The target is an rRNA methyltransferase from Bacillales, or possibly one domain of it: MWIKGNGRLISITDESRVKFRTNISKSILDQLNKLAIENNTHVNYLIESGLVAVLSEGFISYNKELRPKDRVQYKTTYDKDLLENVKQFAKQHGLFINDVIEYSVKHINLENIKNSAYRNRVE

The starting binder is a 123-residue nanobody: QVQLQESGGGLVQPGGSLRLSCAASGFDLSNFWMNWVRQAPGEGREWVSSIRGSDGSTYYADSVKGRFTIARDNVKNTLYLLMDSLKSDDTAVYYCARSYMFPRDLLDTLFSWGQGTQVTVSS

Backbone model:
Amino acid sequence: MWIKGNGRLISITDESRVKFRTNISKSILDQLNKLAIENNTHVNYLIESGLVAVLSEGFISYNKELRPKDRVQYKTTYDKDLLENVKQFAKQHGLFINDVIEYSVKHINLENIKNSAYRNRVE
Amino acid sequence: QVQLQESGGGLVQPGGSLRLSCAASGFDLSNFWMNWVRQAPGEGREWVSSIRGSDGSTYYADSVKGRFTIARDNVKNTLYLLMDSLKSDDTAVYYCARSYMFPRDLLDTLFSWGQGTQVTVSS
Repeated sequence: MWIKGNGRLISITDESRVKFRTNISKSILDQLNKLAIENNTHVNYLIESGLVAVLSEGFISYNKELRPKDRVQYKTTYDKDLLENVKQFAKQHGLFINDVIEYSVKHINLENIKNSAYRNRVE
Repeated sequence: QVQLQESGGGLVQPGGSLRLSCAASGFDLSNFWMNWVRQAPGEGREWVSSIRGSDGSTYYADSVKGRFTIARDNVKNTLYLLMDSLKSDDTAVYYCARSYMFPRDLLDTLFSWGQGTQVTVSS
């Protein structure tokens, strides 16, 4: 549960978030880390922004033969309901979840991220 | 074809009450987060309230907590905002929108916006 107080969000336990481990291209993670620093935010929030954009568009054009060969383990938290919708979207398109995550990076809206309260959230 | 259509706005005196409706078509309300957002003249959009589709949990901005109630009728596929103890500060266009996740202040996560309904509270 989120508690908004005096310009920041405070949560002892955020029941809306779940931890999820998958394998993501090292090159893409490096780009996300740079973007997170430049925009004073966190990688998982950038990924979530991109995922929402892809799901709301309802379209993915993915080339399975161009799957990256540099995937490494990456574990972070995601909104529970968003992640479930991403799992279903991936299944419907014959893709892995990490395919959708990697594809979504091109759809991140950095302008909206700068105005986000996500950077004050815990876990 | 997804559509959200708000209604029920109008002119009301301070201390008065209104009920806003948001008729949804093309999707099932219970599969999404449903949200009310308002925009006062010359200001940005402000998150007002959300309801989680899967379990009906409700959330409110501090500015409306105790005065507004978000509700839904899954049979009519309609979202409601019951507004009591209205103040001049509540004057705004009220929009409904859906999301895959709890948006809070993150309005870029909202999609399928309605066209809005005007609420005016005379001072």

Residues are numbered sequentially along each chain, not by an antibody scheme. All structures and binding outcomes here are computed predictions, with no laboratory measurement behind them.

The site is largely helical and mixes hydrophobic target residues (Val52, Leu55, Leu82) with acidic ones (Glu48, Asp79, Asp81). The nanobody meets it mainly through CDR3, its third binding loop, while Trp33 in CDR1 and Arg52 in CDR2 reach the target's Asp81. Each mutant is built on and compared with the current lead, the best design so far.

## Mutant 1: D108S

D108S, in CDR3, gives a predicted gain and becomes the current lead. Serine rests against the target's Asn112 just as aspartate did, so that contact does not explain the result. The binder shifts on the target, and shedding a negative charge may help it settle.

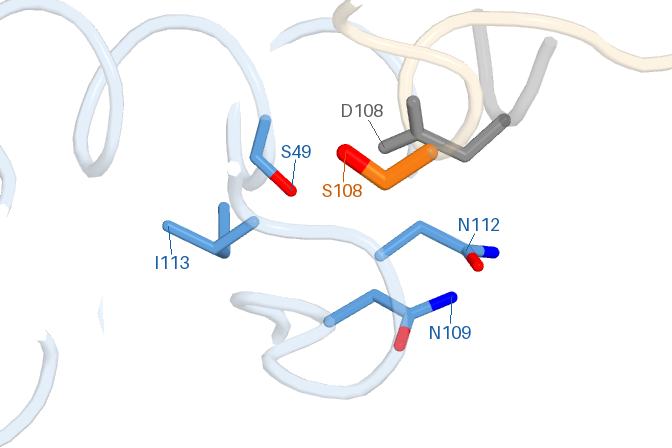
D108S near the target's Asn112 and Ile113, with the old side chain gray, the new one orange and target residues blue. Each close-up shows one of several predicted models, with close polar atoms joined by dashes; a bond that most other predictions lack is treated as absent in the text.

## Mutant 2: R104K

R104K, also in CDR3, brings a large predicted loss. In the current lead, Arg104 forms a salt bridge with the target's Asp14, whereas the mutant cannot be placed reliably. Lysine keeps the charge, which suggests that arginine's reach or its broad hydrogen-bonding tip matters.

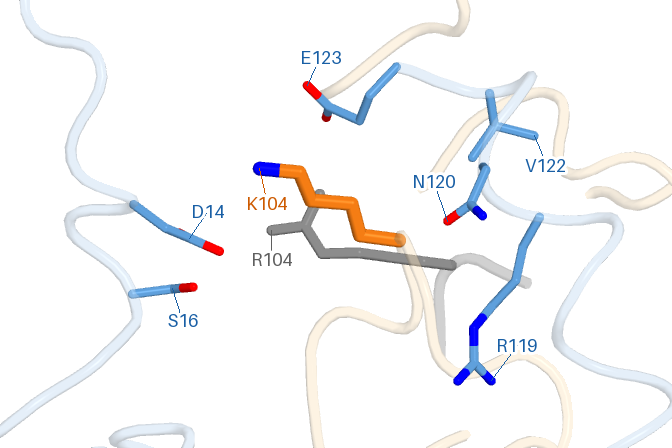
R104K with the target's Asp14, Ser16 and Asn120.

## Mutant 3: Y100H

Y100H is predicted to destabilize the complex severely. CDR3's Tyr100 lies against the target's Leu55 and Asn85, hydrogen-bonds to the Leu55 backbone, and shares a backbone-to-backbone hydrogen bond with Leu82. No dependable arrangement emerges with histidine, whose smaller ring probably cannot span the same gap.

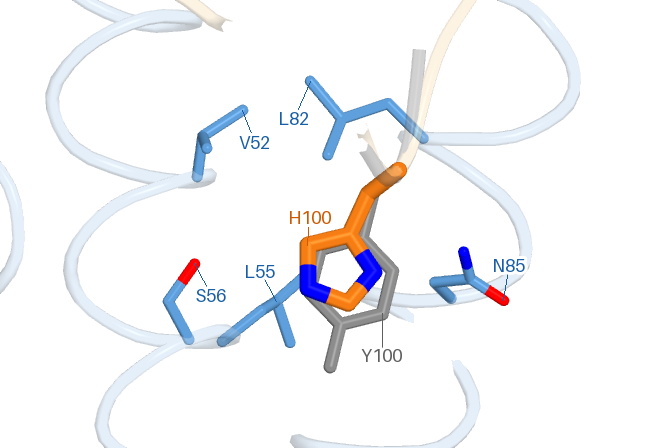
Y100H beside the target's Leu55, Leu82 and Asn85.

## Mutant 4: F111D

F111D produces a large predicted gain and joins D108S in the current lead. Late in CDR3, Phe111 leaned on the target's Ser56. Aspartate hydrogen-bonds to that serine instead, and the binder repositions. A small hydroxyl group is plausibly better served by a hydrogen-bond acceptor than by a bulky nonpolar ring.

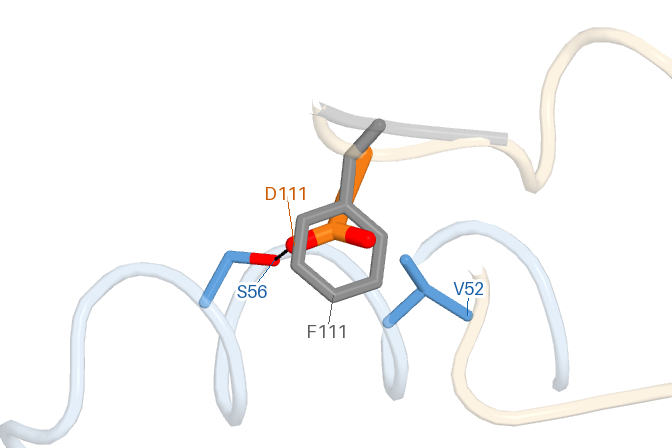
F111D by the target's Val52 and Ser56, with the old binder overlaid on the new pose.

## Mutant 5: T109N

T109N is predicted to stabilize the complex and is carried forward too. CDR3's Thr109 only grazed the target's Val52, and asparagine brushes both Ser49 and Val52.

More happens elsewhere as the binder moves. Its Tyr59, Met101 and Arg104 pick up packing against the target's Ile12, Val52 and Tyr45, respectively. In exchange, Arg104 gives up its salt bridge to Asp14, and binder residues Leu106 and Ser108 leave Tyr45 and Asn112. The benefit may come from this rearrangement more than from asparagine's own light contacts.

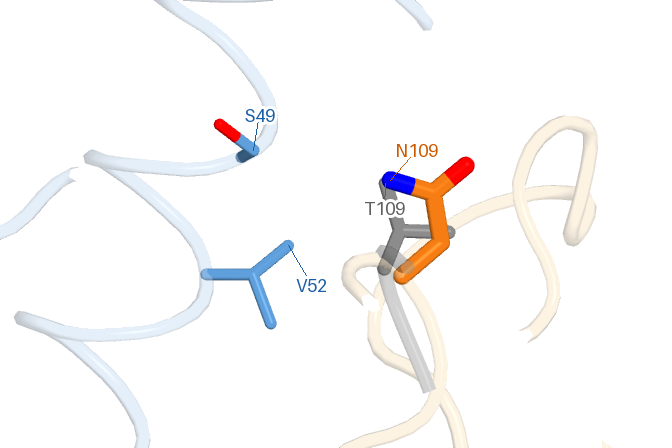
T109N next to the target's Ser49 and Val52.

## Mutant 6: R52L

With R52L, in CDR2, the predicted loss is large. Arg52 makes a salt bridge with the target's Asp81, although it also sits near the like-charged Lys80. Leucine leaves the binder's position uncertain, suggesting that the bridge is worth more than any relief from repulsion.

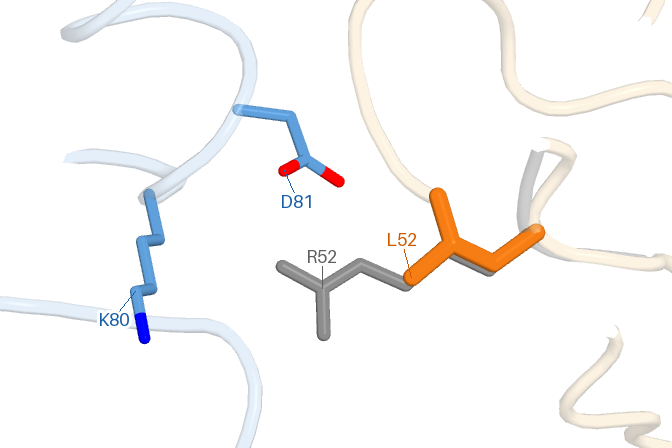
R52L overlaid on the earlier pose, near the target's Lys80 and Asp81.

## Mutant 7: R104G

R104G is predicted to destabilize the complex greatly. Arg104 now lies against the target's Tyr45 and forms a salt bridge with Glu48, close to the positive Arg17. Glycine holds no lasting contact. The binder shifts, and although its Tyr100 gains packing with Leu82, hydrogen bonds to the target's Asp79 and Ser116 disappear, along with packing at Asn112. Glycine's flexibility may loosen the surrounding loop.

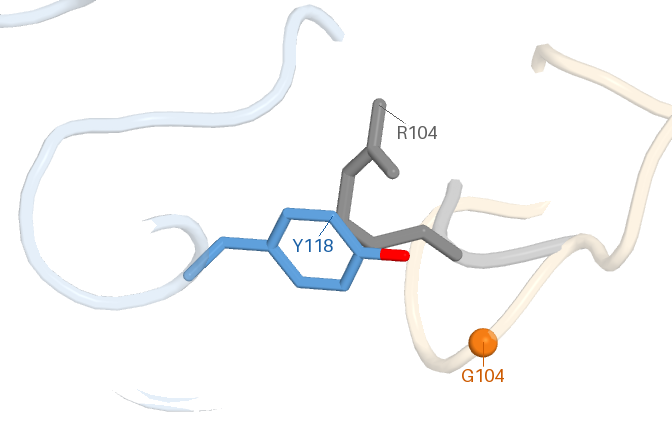
R104G and the target's Tyr118, with the old binder overlaid on the new pose.

## Mutant 8: M101I

A large predicted loss follows M101I. Met101, in CDR3, nestles among the target's Glu48, Val52, Asp79 and Leu82, but the mutant finds no convincing fit. Isoleucine is also hydrophobic, so its shorter, branched shape is the likely problem.

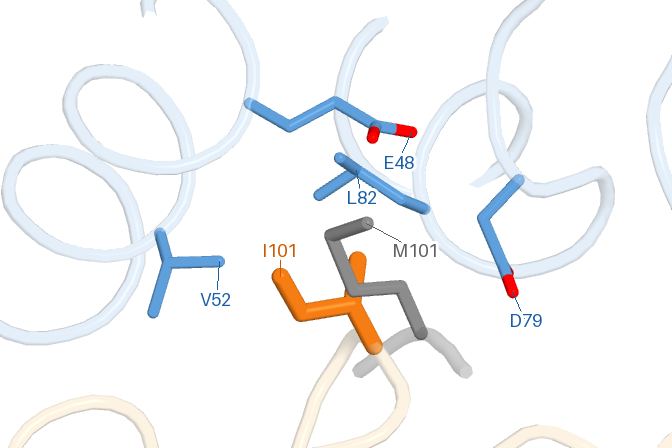
M101I among the target's Glu48, Val52, Asp79 and Leu82.

## Mutant 9: F102N

F102N carries a heavy predicted loss. CDR3's Phe102 presses against the target's Ile12 and Val122 while its backbone hydrogen-bonds to Asp79. Asparagine keeps only the backbone bond. The binder moves, and among other changes its Tyr59 also leaves Ile12. A small polar amide seems a poor cover for this hydrophobic patch.

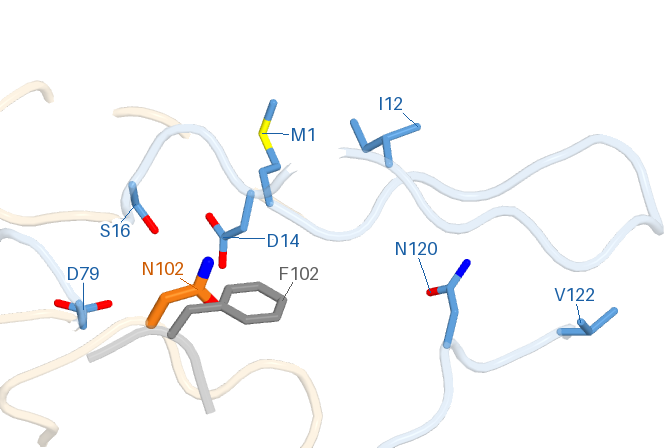
F102N with the target's Ile12, Asp79 and Val122.

## Mutant 10: F102L

F102L is predicted to destabilize the complex sharply as well. Leucine preserves the backbone bond to the target's Asp79 but misses Ile12 and Val122. In the shifted binder, Arg104 regains the target's Asp14, while Trp33 and Tyr59 lose packing. Hydrophobicity alone is apparently not enough, and both substitutions point to the ring's size and shape.

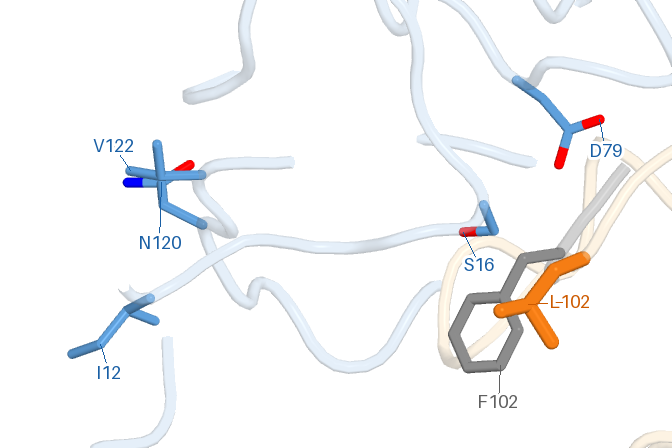
F102L near the target's Ile12, Asp79 and Val122.

## Mutant 11: S54N

S54N, in CDR2, results in a large predicted loss. Ser54 only skims the target's Asp81, yet with asparagine the binder has no reliable placement. Crowding is possible, but so faint a contact does not explain the result.

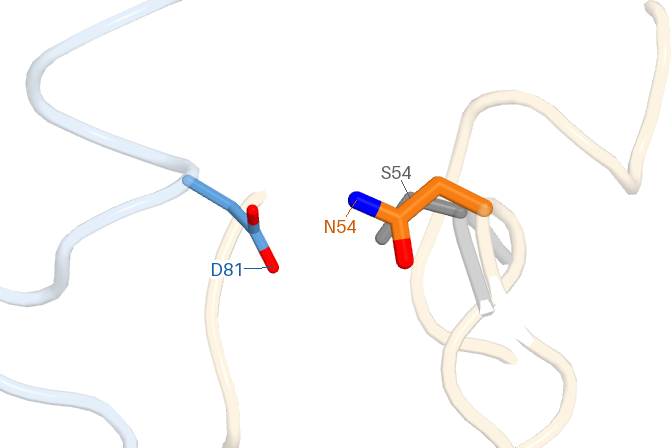
S54N overlaid on the earlier pose, beside the target's Asp81.

## Mutant 12: R104K

Repeated on a lead that now includes F111D+T109N, R104K again gives a large predicted loss. Lysine makes only a glancing contact with the target's Tyr118, replacing neither the Tyr45 packing nor the Glu48 salt bridge. In both backgrounds, positive charge alone appears insufficient.

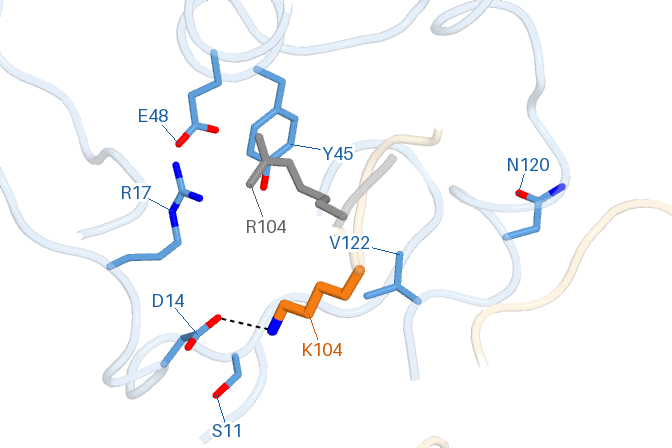
R104K with the target's Arg17, Tyr45 and Glu48.

## Mutant 13: R52Y

R52Y is predicted to destabilize the complex strongly, leaving no trustworthy binding geometry. Tyrosine can donate a hydrogen bond, but like leucine it cannot reproduce arginine's salt bridge to the target's Asp81. That shared shortcoming may account for both results.

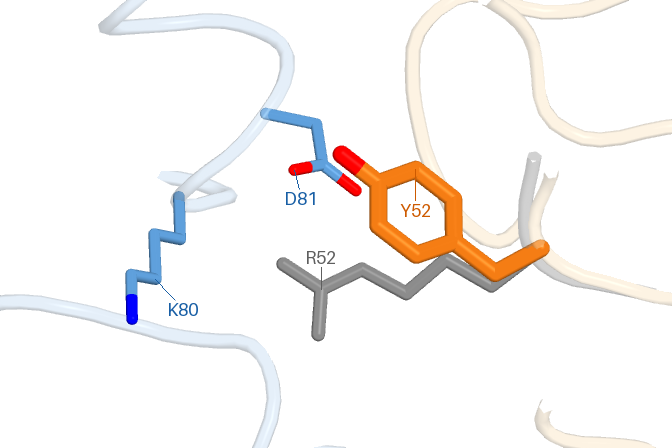
R52Y overlaid on the earlier pose, by the target's Lys80 and Asp81.

## Mutant 14: W33H

For W33H, in CDR1, the outcome is a large predicted loss. Trp33 both rests on the target's Asp81 and hydrogen-bonds to it. Histidine also has a ring nitrogen that can donate a bond, but the mutant's placement is uncertain, perhaps because the smaller ring falls short.

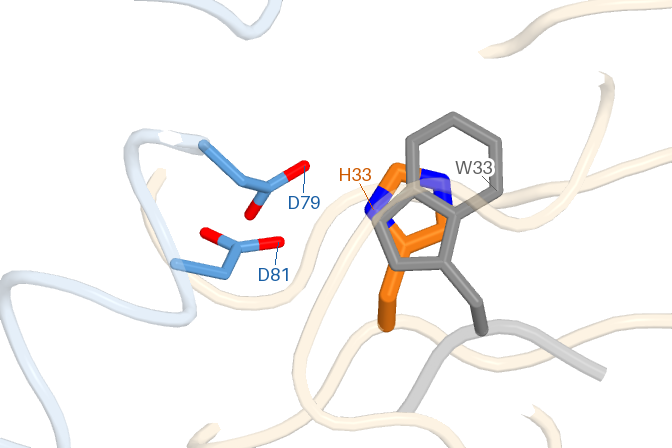
W33H near the target's Asp79 and Asp81.

## Mutant 15: W33Y

W33Y also incurs a steep predicted loss. Tyrosine stays against the target's Asp81, but the hydrogen bond goes and the binder shifts. Tryptophan seems to combine a broad surface with a well-placed donor in a way neither replacement can.

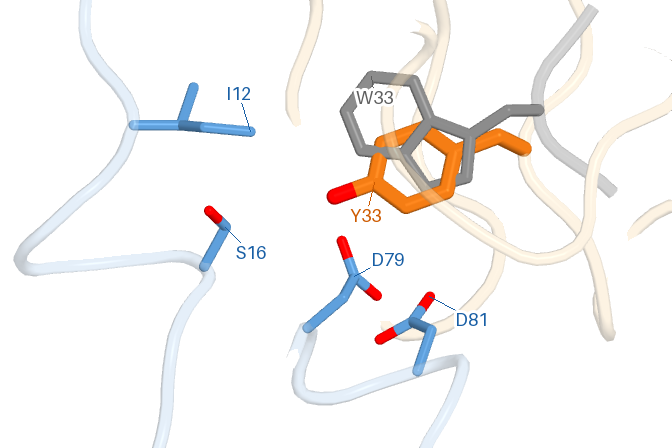
W33Y with the target's Ile12, Asp79 and Asp81.

## Mutant 16: M101L

M101L is predicted to destabilize the complex greatly. Where methionine fits between the target's Glu48, Val52, Asp79 and Leu82, leucine yields no dependable arrangement. Together with isoleucine, it suggests that this space suits a flexible, unbranched chain.

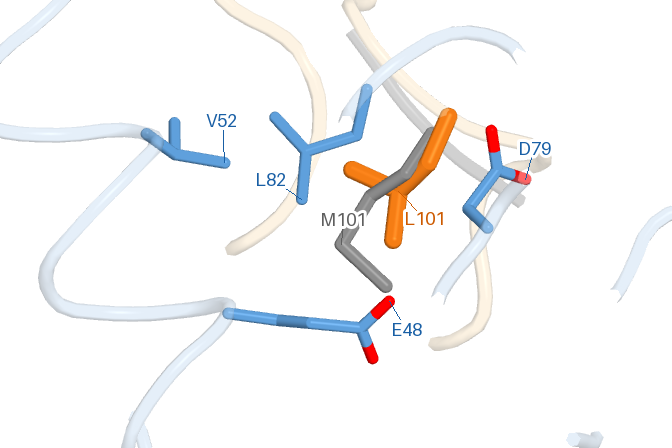
M101L amid the target's Glu48, Val52, Asp79 and Leu82.

## What the predictions favor

The best design overall is D108S+F111D+T109N, a large predicted gain over the start with a confidently modelled interface: QVQLQESGGGLVQPGGSLRLSCAASGFDLSNFWMNWVRQAPGEGREWVSSIRGSDGSTYYADSVKGRFTIARDNVKNTLYLLMDSLKSDDTAVYYCARSYMFPRDLLSNLDSWGQGTQVTVSS

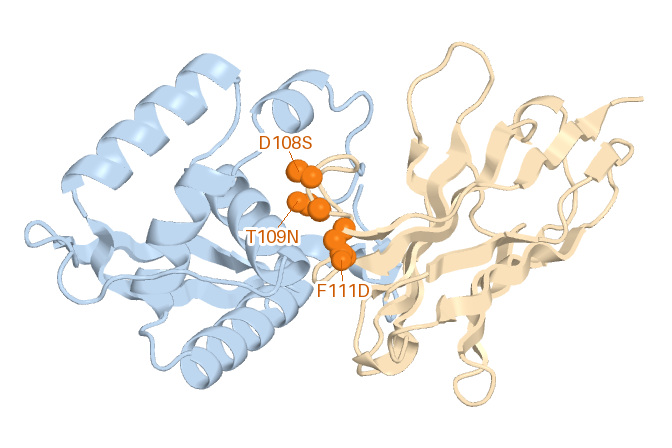
The whole final complex, with the target pale blue, the binder pale orange and the side chains of D108S+F111D+T109N as orange spheres.

The predictions favor a binder whose CDR3 carries most of the interface. That means tyrosine at 100 against the target's Leu55, unbranched methionine at 101 by Val52 and Leu82, phenylalanine at 102 over Ile12 and Val122, and arginine at 104 reaching Tyr45 and Glu48. The target's Asp81 is best met by a hydrogen bond from the binder's Trp33 and a salt bridge from its Arg52, with small Ser54 alongside.

At these positions, the predictions argue against smaller rings, branched substitutes for methionine and loss of either arginine, even to lysine at 104. The room for improvement appears later in CDR3, where they favor compact polar side chains: serine at 108, asparagine at 109 and, above all, aspartate at 111 to hydrogen-bond with the target's Ser56.